Editing a minibinder against the anti-sigma F factor antagonist

The target was the anti-sigma F factor antagonist from Eubacteriales, a protein that helps regulate bacterial sporulation. Its binding site was a largely helical surface, with hydrophobic side chains bordered by charged ones.

Target sequence: MLQSIRDGDRLIVRIDGELDHFCAQSVRRDLDALLLDRSIRTLILDFSSLTFMDSSGIGVVLGRYRLLRDRGGHVAIVGMNPHIARLFHMSGLDRIIRQLDKHQEAQA

Starting binder, 86 residues: SKKEMILIIAPGSSGNEKTLFQVFLLDEKTGDFEEKPFDSIDKVIDYLKKVAEEKNSKELKEAIKELEERKEEIIKDFYNYLVELN

Here is the predicted structure of the unmutated complex.
């Protein structure tokens, strides 16, 4: 389930539960619907309530990275648990997607 | 020094197509984005060699060298990660 807050050209989306191959397509669809508003330049994905993610979630993140990049924007992530953060590091996605902590989220 | 190719290799998912490796390629120049599953690192390397030639990509050629040198370590890390999830 997605919950979103708009702040200027920033969209903050919290994803609850799991982000895996069963739900990845619906999450992609819901994010793309929110991003139809091309004035959004920054997508912040709040993973603080996300308990599990697999490579399907990598695809969701990287696909949104491409979409925002094409309009001159960017994607950042906040609130990864240690297992999801390890997935990001093992895959190399941490070199491409900015990871925020609680102080950096307030500043983003 | 802008990179033209982004390569992401992730542990596989538990979907209908079980794989140890899920490969994502983003061509920053064209916007082309590919997702492909593989069941072995050697198949990943073979695929990347084809793309590196097609795109004349220095980044992919360097990544392929690293994968060939470190493939046993990468396989072990991915298996350990997947085991820890269960």
């Amino acid at each position: 389930m997605l919950q979103s807050i708009r702040d200027g050209d920033r969209l903050i989306v919290r994803i609850d539960g799991e982000l895996d191959h069963f739900c990845a397509q619906s999450v992609r669809r819901d994010l793309d619907a929110l991003l139809l508003d091309r004035s959004i330049r920054t997508l912040i994905l709040d993973f603080s309530s996300l308990t599990f993610m697999d490579s399907s979630g990598i695809g969701v993140v990287l696909g949104r990275y491409r979409l925002l990049r094409d309009r001159g924007g960017h994607v950042a992530i906040v609130g990864m648990n240690p297992h999801i953060a390890r997935l990001f590091h093992m895959s190399g996605l941490d070199r491409i997607i900015r990871q925020l902590d609680k102080h950096q989220e307030a500043q983003a | 020094s802008k990179k033209e190719m982004i390569l992401i290799i992730a542990p596989g998912s538990s979907g209908n197509e079980k794989t140890l490796f899920q490969v994502f390629l983003l061509d920053e120049k064209t916007g082309d984005f590919e997702e492909k599953p593989f069941d072995s690192i050697d198949k990943v390397i073979d695929y990347l060699k084809k793309v590196a030639e097609e795109k004349n990509s220095k980044e992919l050629k360097e990544a392929i060298k690293e994968l060939e040198e470190r493939k046993e370590e990468i396989i072990k890390d991915f298996y350990n990660y997947l085991v820890e999830l269960n």

Every structure and every effect on binding described here was computed rather than measured.

At the start, the binder's strands laid Ile6, Ile8 and Phe24 against a target patch that included Ile58, Leu62, Leu93 and Ile96. Its second helix placed Phe78 and Tyr81 against the target's Met90. Each mutant was made from, and compared with, the best design so far, called the reference.

Changing leucine 85 to tyrosine, in the binder's second helix, left predicted affinity about the same. Leucine had rested against the target's Phe52, whereas tyrosine lay against His83. One ring contact apparently substituted for another, and the starting design remained the reference.

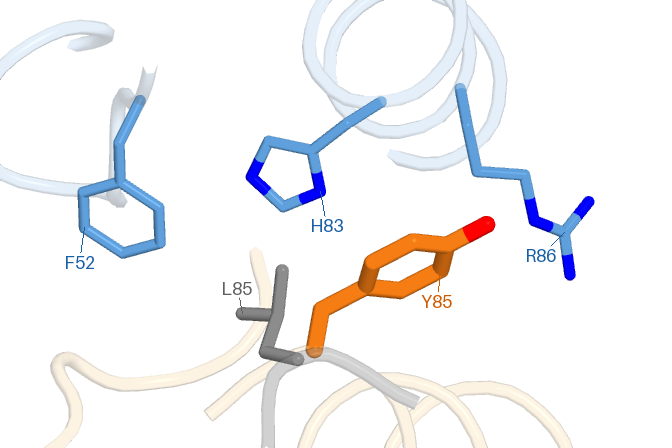
Binder leucine 85 (gray) to tyrosine (orange), with the target's Phe52, His83 and Arg86 in blue. Only one of the repeated predictions is pictured each time, with dashes for its possible hydrogen bonds; the description keeps to bonds found in a majority of the models.

Glutamate 84 to glutamine, in the same helix, also made little difference to predicted affinity. Removing the charge broke a salt bridge to the target's Arg86 and left no stable contact. The bridge seemed to contribute little, as often happens when water competes for both charges. The edit was not kept.

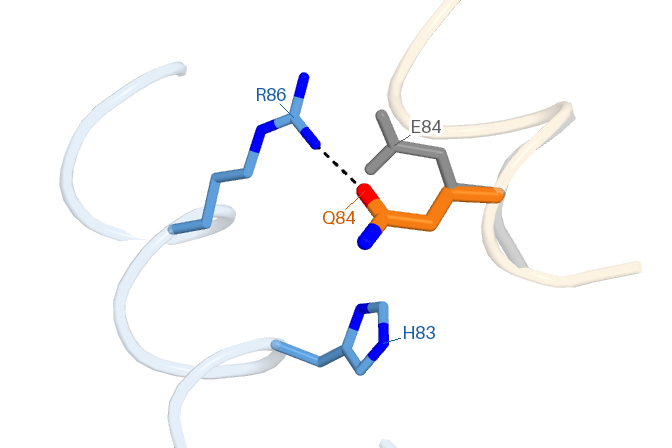
Glutamate 84 to glutamine, beside the target's His83 and Arg86.

With glutamate 28 to phenylalanine, in a binder loop, predicted affinity was higher. Glutamate had formed a hydrogen bond to the target's Tyr65 and a salt bridge to Arg69. Phenylalanine instead lay against both and against Arg66, probably because a flat ring fits well beside tyrosine and arginine side chains. Elsewhere, the binder's Lys3 backbone gained a hydrogen bond to target Arg69 and its Tyr81 engaged target His83, while its Leu26 lost contact with target Tyr65 and Arg66. This mutant became the reference.

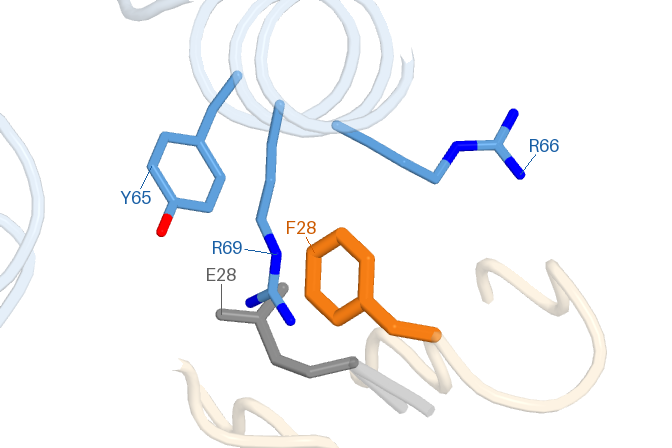
Glutamate 28 to phenylalanine, with the target's Tyr65, Arg66 and Arg69.

The next mutant combined proline 11 to alanine, phenylalanine 28 to aspartate and glutamate 35 to methionine, and its predicted affinity was far lower. Asp28 restored the salt bridge to target Arg69 but gave up the ring's packing. In the first strand, Ala11 traded contact with target Leu87 for a backbone hydrogen bond to Ser55, and in the third, Met35 lost the bridge to target Arg28. Removing the ring was a plausible cause, though not an isolated one. All three edits were discarded.

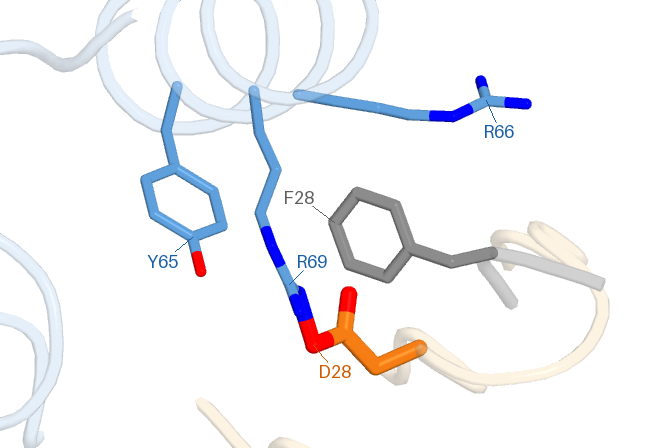
Phenylalanine 28 to aspartate, with the target's Tyr65, Arg66 and Arg69.

Serine 14 to arginine, in another binder loop, gave higher predicted affinity. Serine had made no lasting contact. Arginine formed salt bridges with the target's Glu18 and Asp20, lay against its Phe52 and made a backbone hydrogen bond with its Asp54. The long, positive side chain appeared well matched to these acidic loops, and the edit was carried forward.

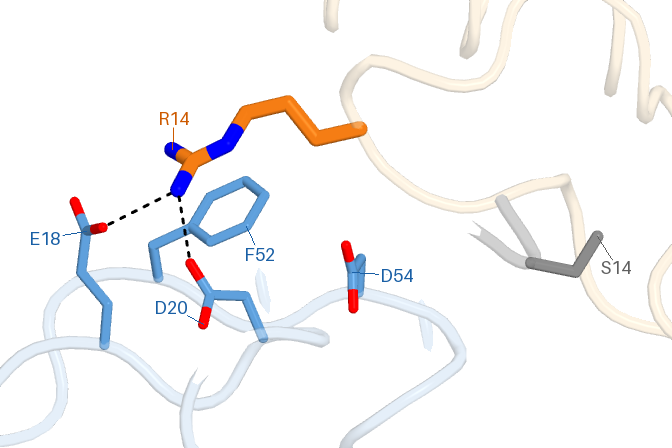
Serine 14 to arginine, with the old binder overlaid on the new pose beside the target's Glu18, Asp20, Phe52 and Asp54.

Aspartate 77 to glutamate, in the second helix, left predicted affinity essentially unchanged. Aspartate had only grazed the target's Arg86 and Met90, while the longer glutamate settled against Met90. That added contact was apparently worth little alone, and the reference stood.

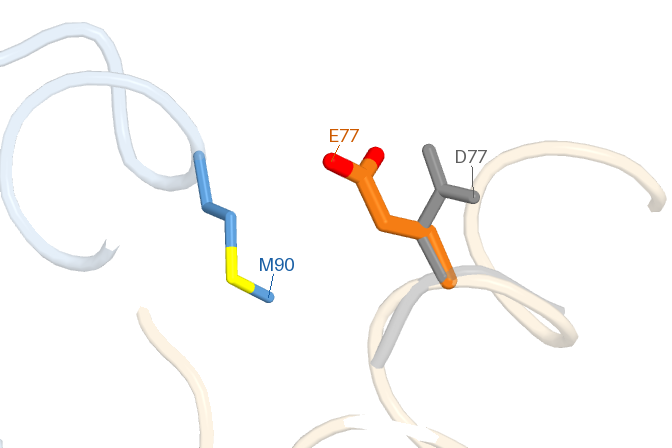
Aspartate 77 to glutamate, beside the target's Met90.

When isoleucine 9 to valine and serine 13 to proline were combined with aspartate 77 to glutamate, predicted affinity was higher. Val9, in the first strand, skimmed the target's Met90 and Ser91 as isoleucine had. Serine had packed against target Asp54, whereas Pro13 only brushed Asp54, Ser55 and Ser56. Glu77 again reached target Met90. These contacts did not explain the gain. Proline may have stiffened the loop carrying the binder's Arg14, but that edit was never tested alone. All three entered the reference.

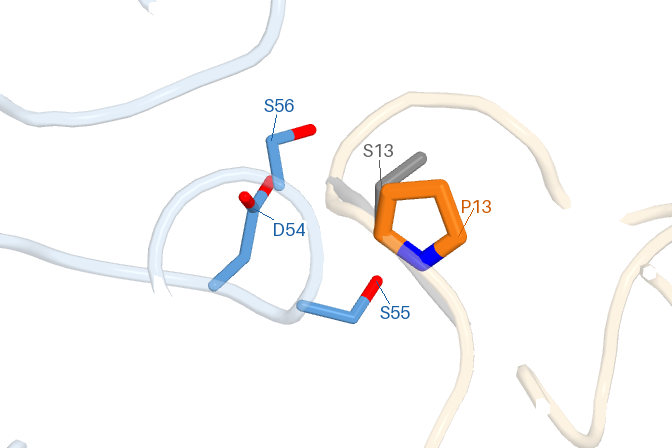
Serine 13 to proline, with the target's Asp54, Ser55 and Ser56.

Lysine 2 to tryptophan, glutamine 22 to tyrosine and tyrosine 81 to glutamine together made predicted affinity much lower. Trp2, in a loop, stayed against target Arg69 without lysine's like charge, and Tyr22, in the second strand, stayed against target Ser55. Gln81 still touched target Met90 but lost the hydrogen bond to His83 and the packing against His83 and Arg86. The binder's Glu35 also lost its salt bridge. The contacts suggested the missing ring at 81 as a cause, without proving it, and the mutant was dropped.

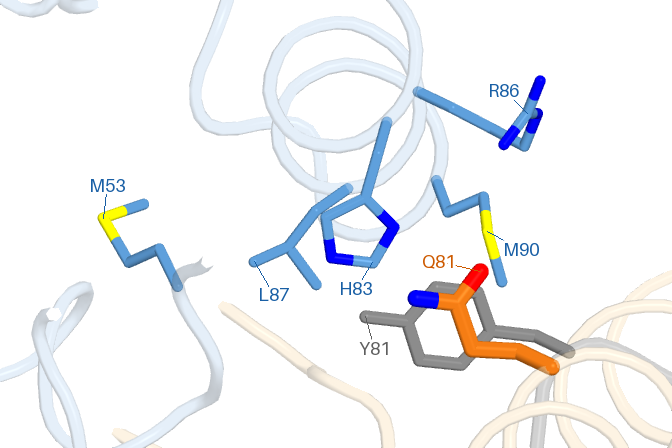
Tyrosine 81 to glutamine, with target residues including His83, Arg86 and Met90.

After phenylalanine 33 to serine, in the third strand, predicted affinity held level. The ring had covered the target's Leu62 and Gly63, while serine scarcely reached Arg66. The binder's Asp32 gained a backbone hydrogen bond to that arginine, perhaps compensating, and its Glu35 lost the bridge to target Arg28. The reference kept phenylalanine.

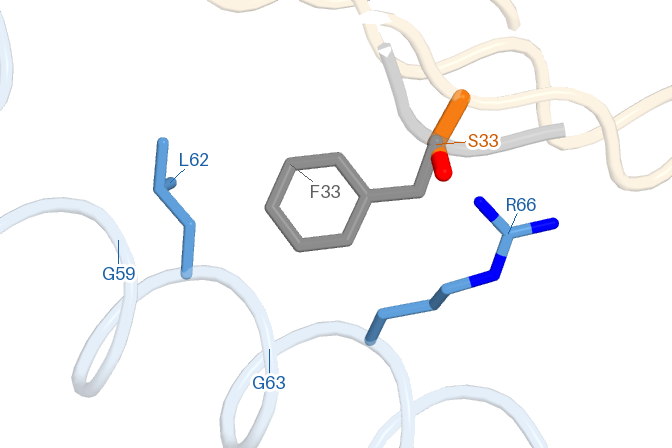
Phenylalanine 33 to serine, with the target's Gly59, Leu62, Gly63 and Arg66.

A mutant carrying proline 13 to lysine, arginine 14 to histidine and phenylalanine 24 to valine had far lower predicted affinity. Lys13, like proline, made only glancing contacts. His14, shorter and mostly uncharged, lost all of arginine's interactions. In the second strand, Val24 still reached the target's Leu62 but no longer Ser55, Ile58 or Gly59. Both the lost charge pairing and the reduced packing could have contributed, and none of the edits was kept.

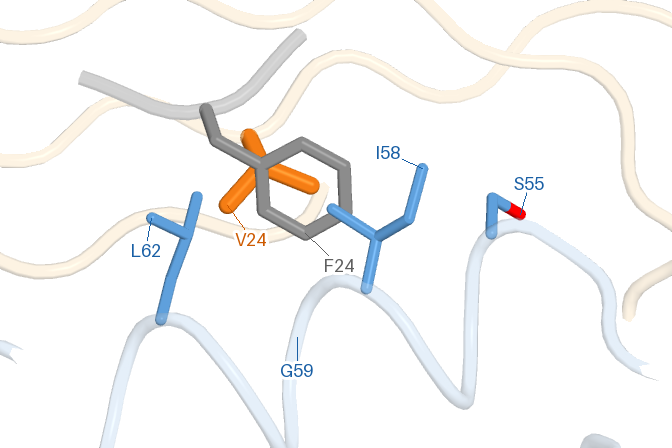
Phenylalanine 24 to valine, with the target's Ser55, Ile58, Gly59 and Leu62.

Phenylalanine 33 to glutamine produced no clear shift in predicted affinity. Packing against the target's Leu62 and Gly63 gave way to a hydrogen bond with Arg66, seemingly an even exchange. The reference did not change.

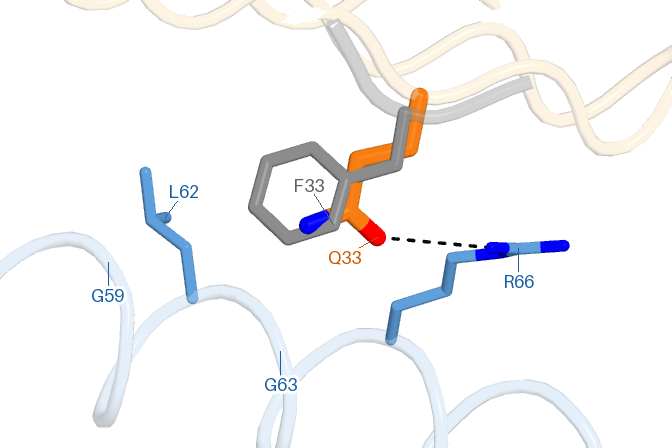
Phenylalanine 33 to glutamine, beside the target's Gly59, Leu62, Gly63 and Arg66.

With isoleucine 8 to lysine, phenylalanine 28 to valine and glutamate 84 to serine, predicted affinity was much lower. Ile8, in the first strand, had nestled among the target's Leu62, Ser91, Leu93 and Ile96. Lysine hydrogen bonded to the backbone of target Gly92, but placing a charge in such hydrophobic surroundings was probably costly. Val28 retained only target Arg69 of the ring's partners, and Ser84 lost the bridge to target Arg86. Since that bridge had proved dispensable earlier, positions 8 and 28 were the likelier causes. The mutant was set aside.

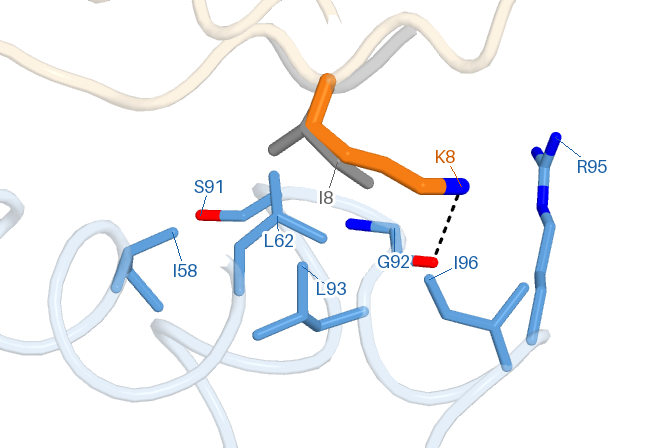
Isoleucine 8 to lysine, with target residues including Leu62, Gly92, Leu93 and Ile96.

Phenylalanine 33 to isoleucine left predicted affinity where it was, and was not adopted. Isoleucine leaned on the target's Arg66 instead of Leu62 and Gly63, and the binder's Glu35 again lost its bridge to target Arg28. Neither this ring nor that bridge appeared essential.

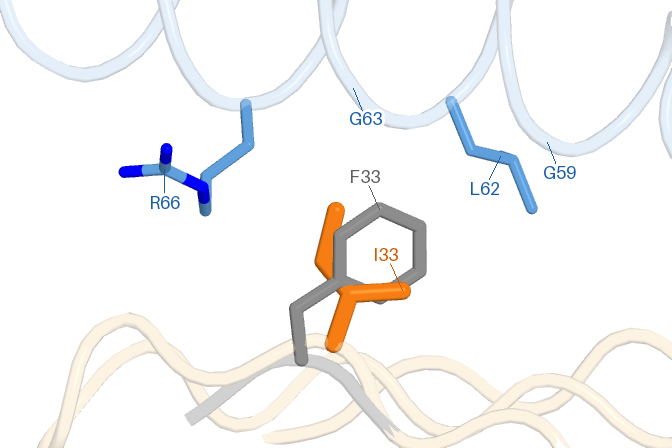
Phenylalanine 33 to isoleucine, with the target's Gly59, Leu62, Gly63 and Arg66.

For glutamate 77 to glutamine, predicted affinity was comparable to that of the reference. Packing against the target's Met90 loosened to light contact with Met90 and Arg86. Like the earlier single edit here, this suggested that neither charge nor that contact mattered much. Glutamate stayed.

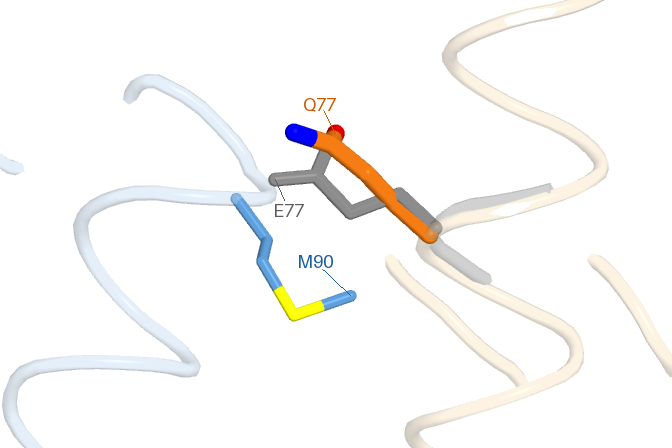
Glutamate 77 to glutamine, beside the target's Met90.

Combining alanine 10 to isoleucine, arginine 14 to aspartate and phenylalanine 28 to aspartate gave far lower predicted affinity. In the first strand, Ile10 turned alanine's faint contacts into packing against the target's Ser55, Ile58, Leu87, Met90 and Ser91. Asp14, however, replaced arginine's interactions with a hydrogen bond to target His21, and its charge probably suited the acidic loops poorly. Asp28 held only target Arg69. These losses may have masked any benefit of Ile10, whose own effect remained unknown. The reference was retained.

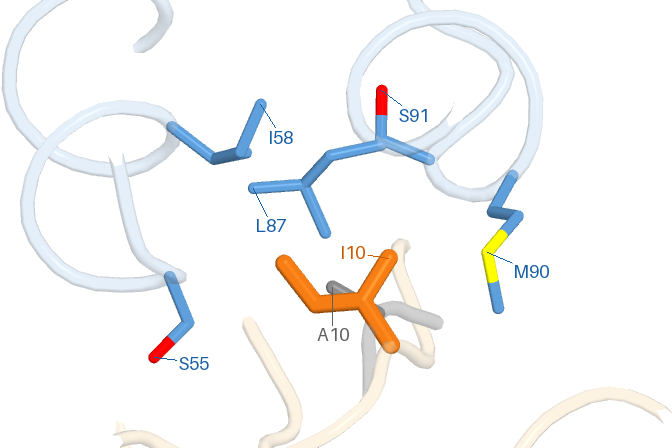
Alanine 10 to isoleucine, with the target's Ser55, Ile58, Leu87, Met90 and Ser91.

Lysine 3 to histidine, in the binder's opening loop, had no appreciable effect on predicted affinity and was not kept. Both residues hydrogen bonded to target Arg69 through the backbone, which probably made the side chain unimportant.

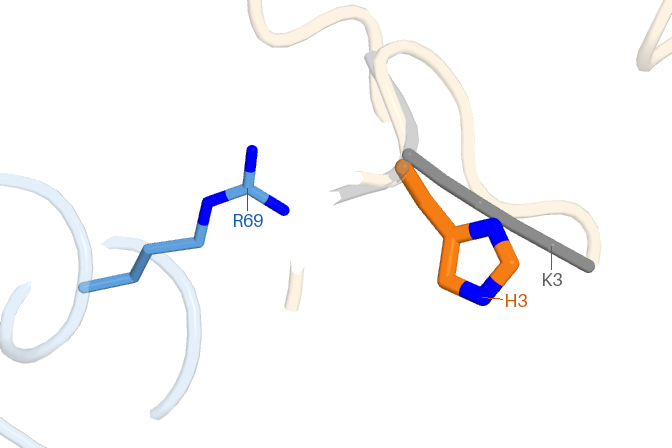
Lysine 3 to histidine, beside the target's Arg69.

The best design carried isoleucine 9 to valine, serine 13 to proline, serine 14 to arginine, glutamate 28 to phenylalanine and aspartate 77 to glutamate. Its predicted affinity was far higher than that of the starting binder, and its interface was modelled with confidence.

Final binder: SKKEMILIVAPGPRGNEKTLFQVFLLDFKTGDFEEKPFDSIDKVIDYLKKVAEEKNSKELKEAIKELEERKEEIIKEFYNYLVELN

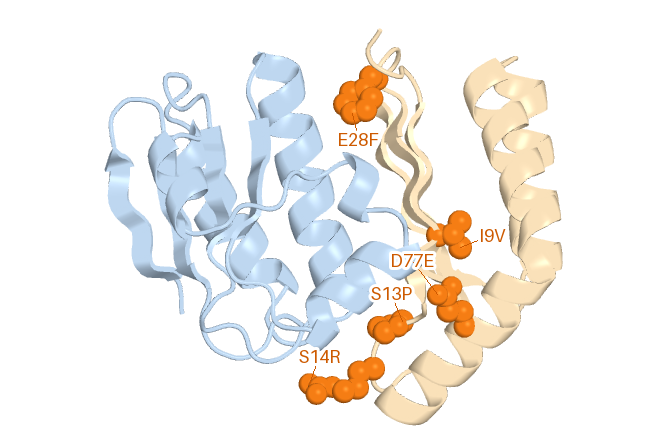
The final complex, with the target pale blue, the binder pale orange and the side chains that differ from the start as orange spheres.

The predictions most clearly favored two binder features: an aromatic ring at 28 against the target's Tyr65, Arg66 and Arg69, and a long, positive side chain at 14 reaching the target's Glu18 and Asp20. Val9, Pro13 and Glu77 were favored as a set. Less directly, the combined mutants supported keeping a hydrophobic residue at binder position 8 and aromatic rings at 24 and 81. Positions 3, 33, 77, 84 and 85 tolerated the substitutions tried.

The choices to avoid, judged largely from combined edits, were acidic or small side chains at 28, histidine or aspartate at 14, a charge at 8, and loss of the rings at 24 or 81. Overall, the predictions favored covering the target's hydrophobic surface and pairing with its acidic loops, while salt bridges to its arginines seemed to add little.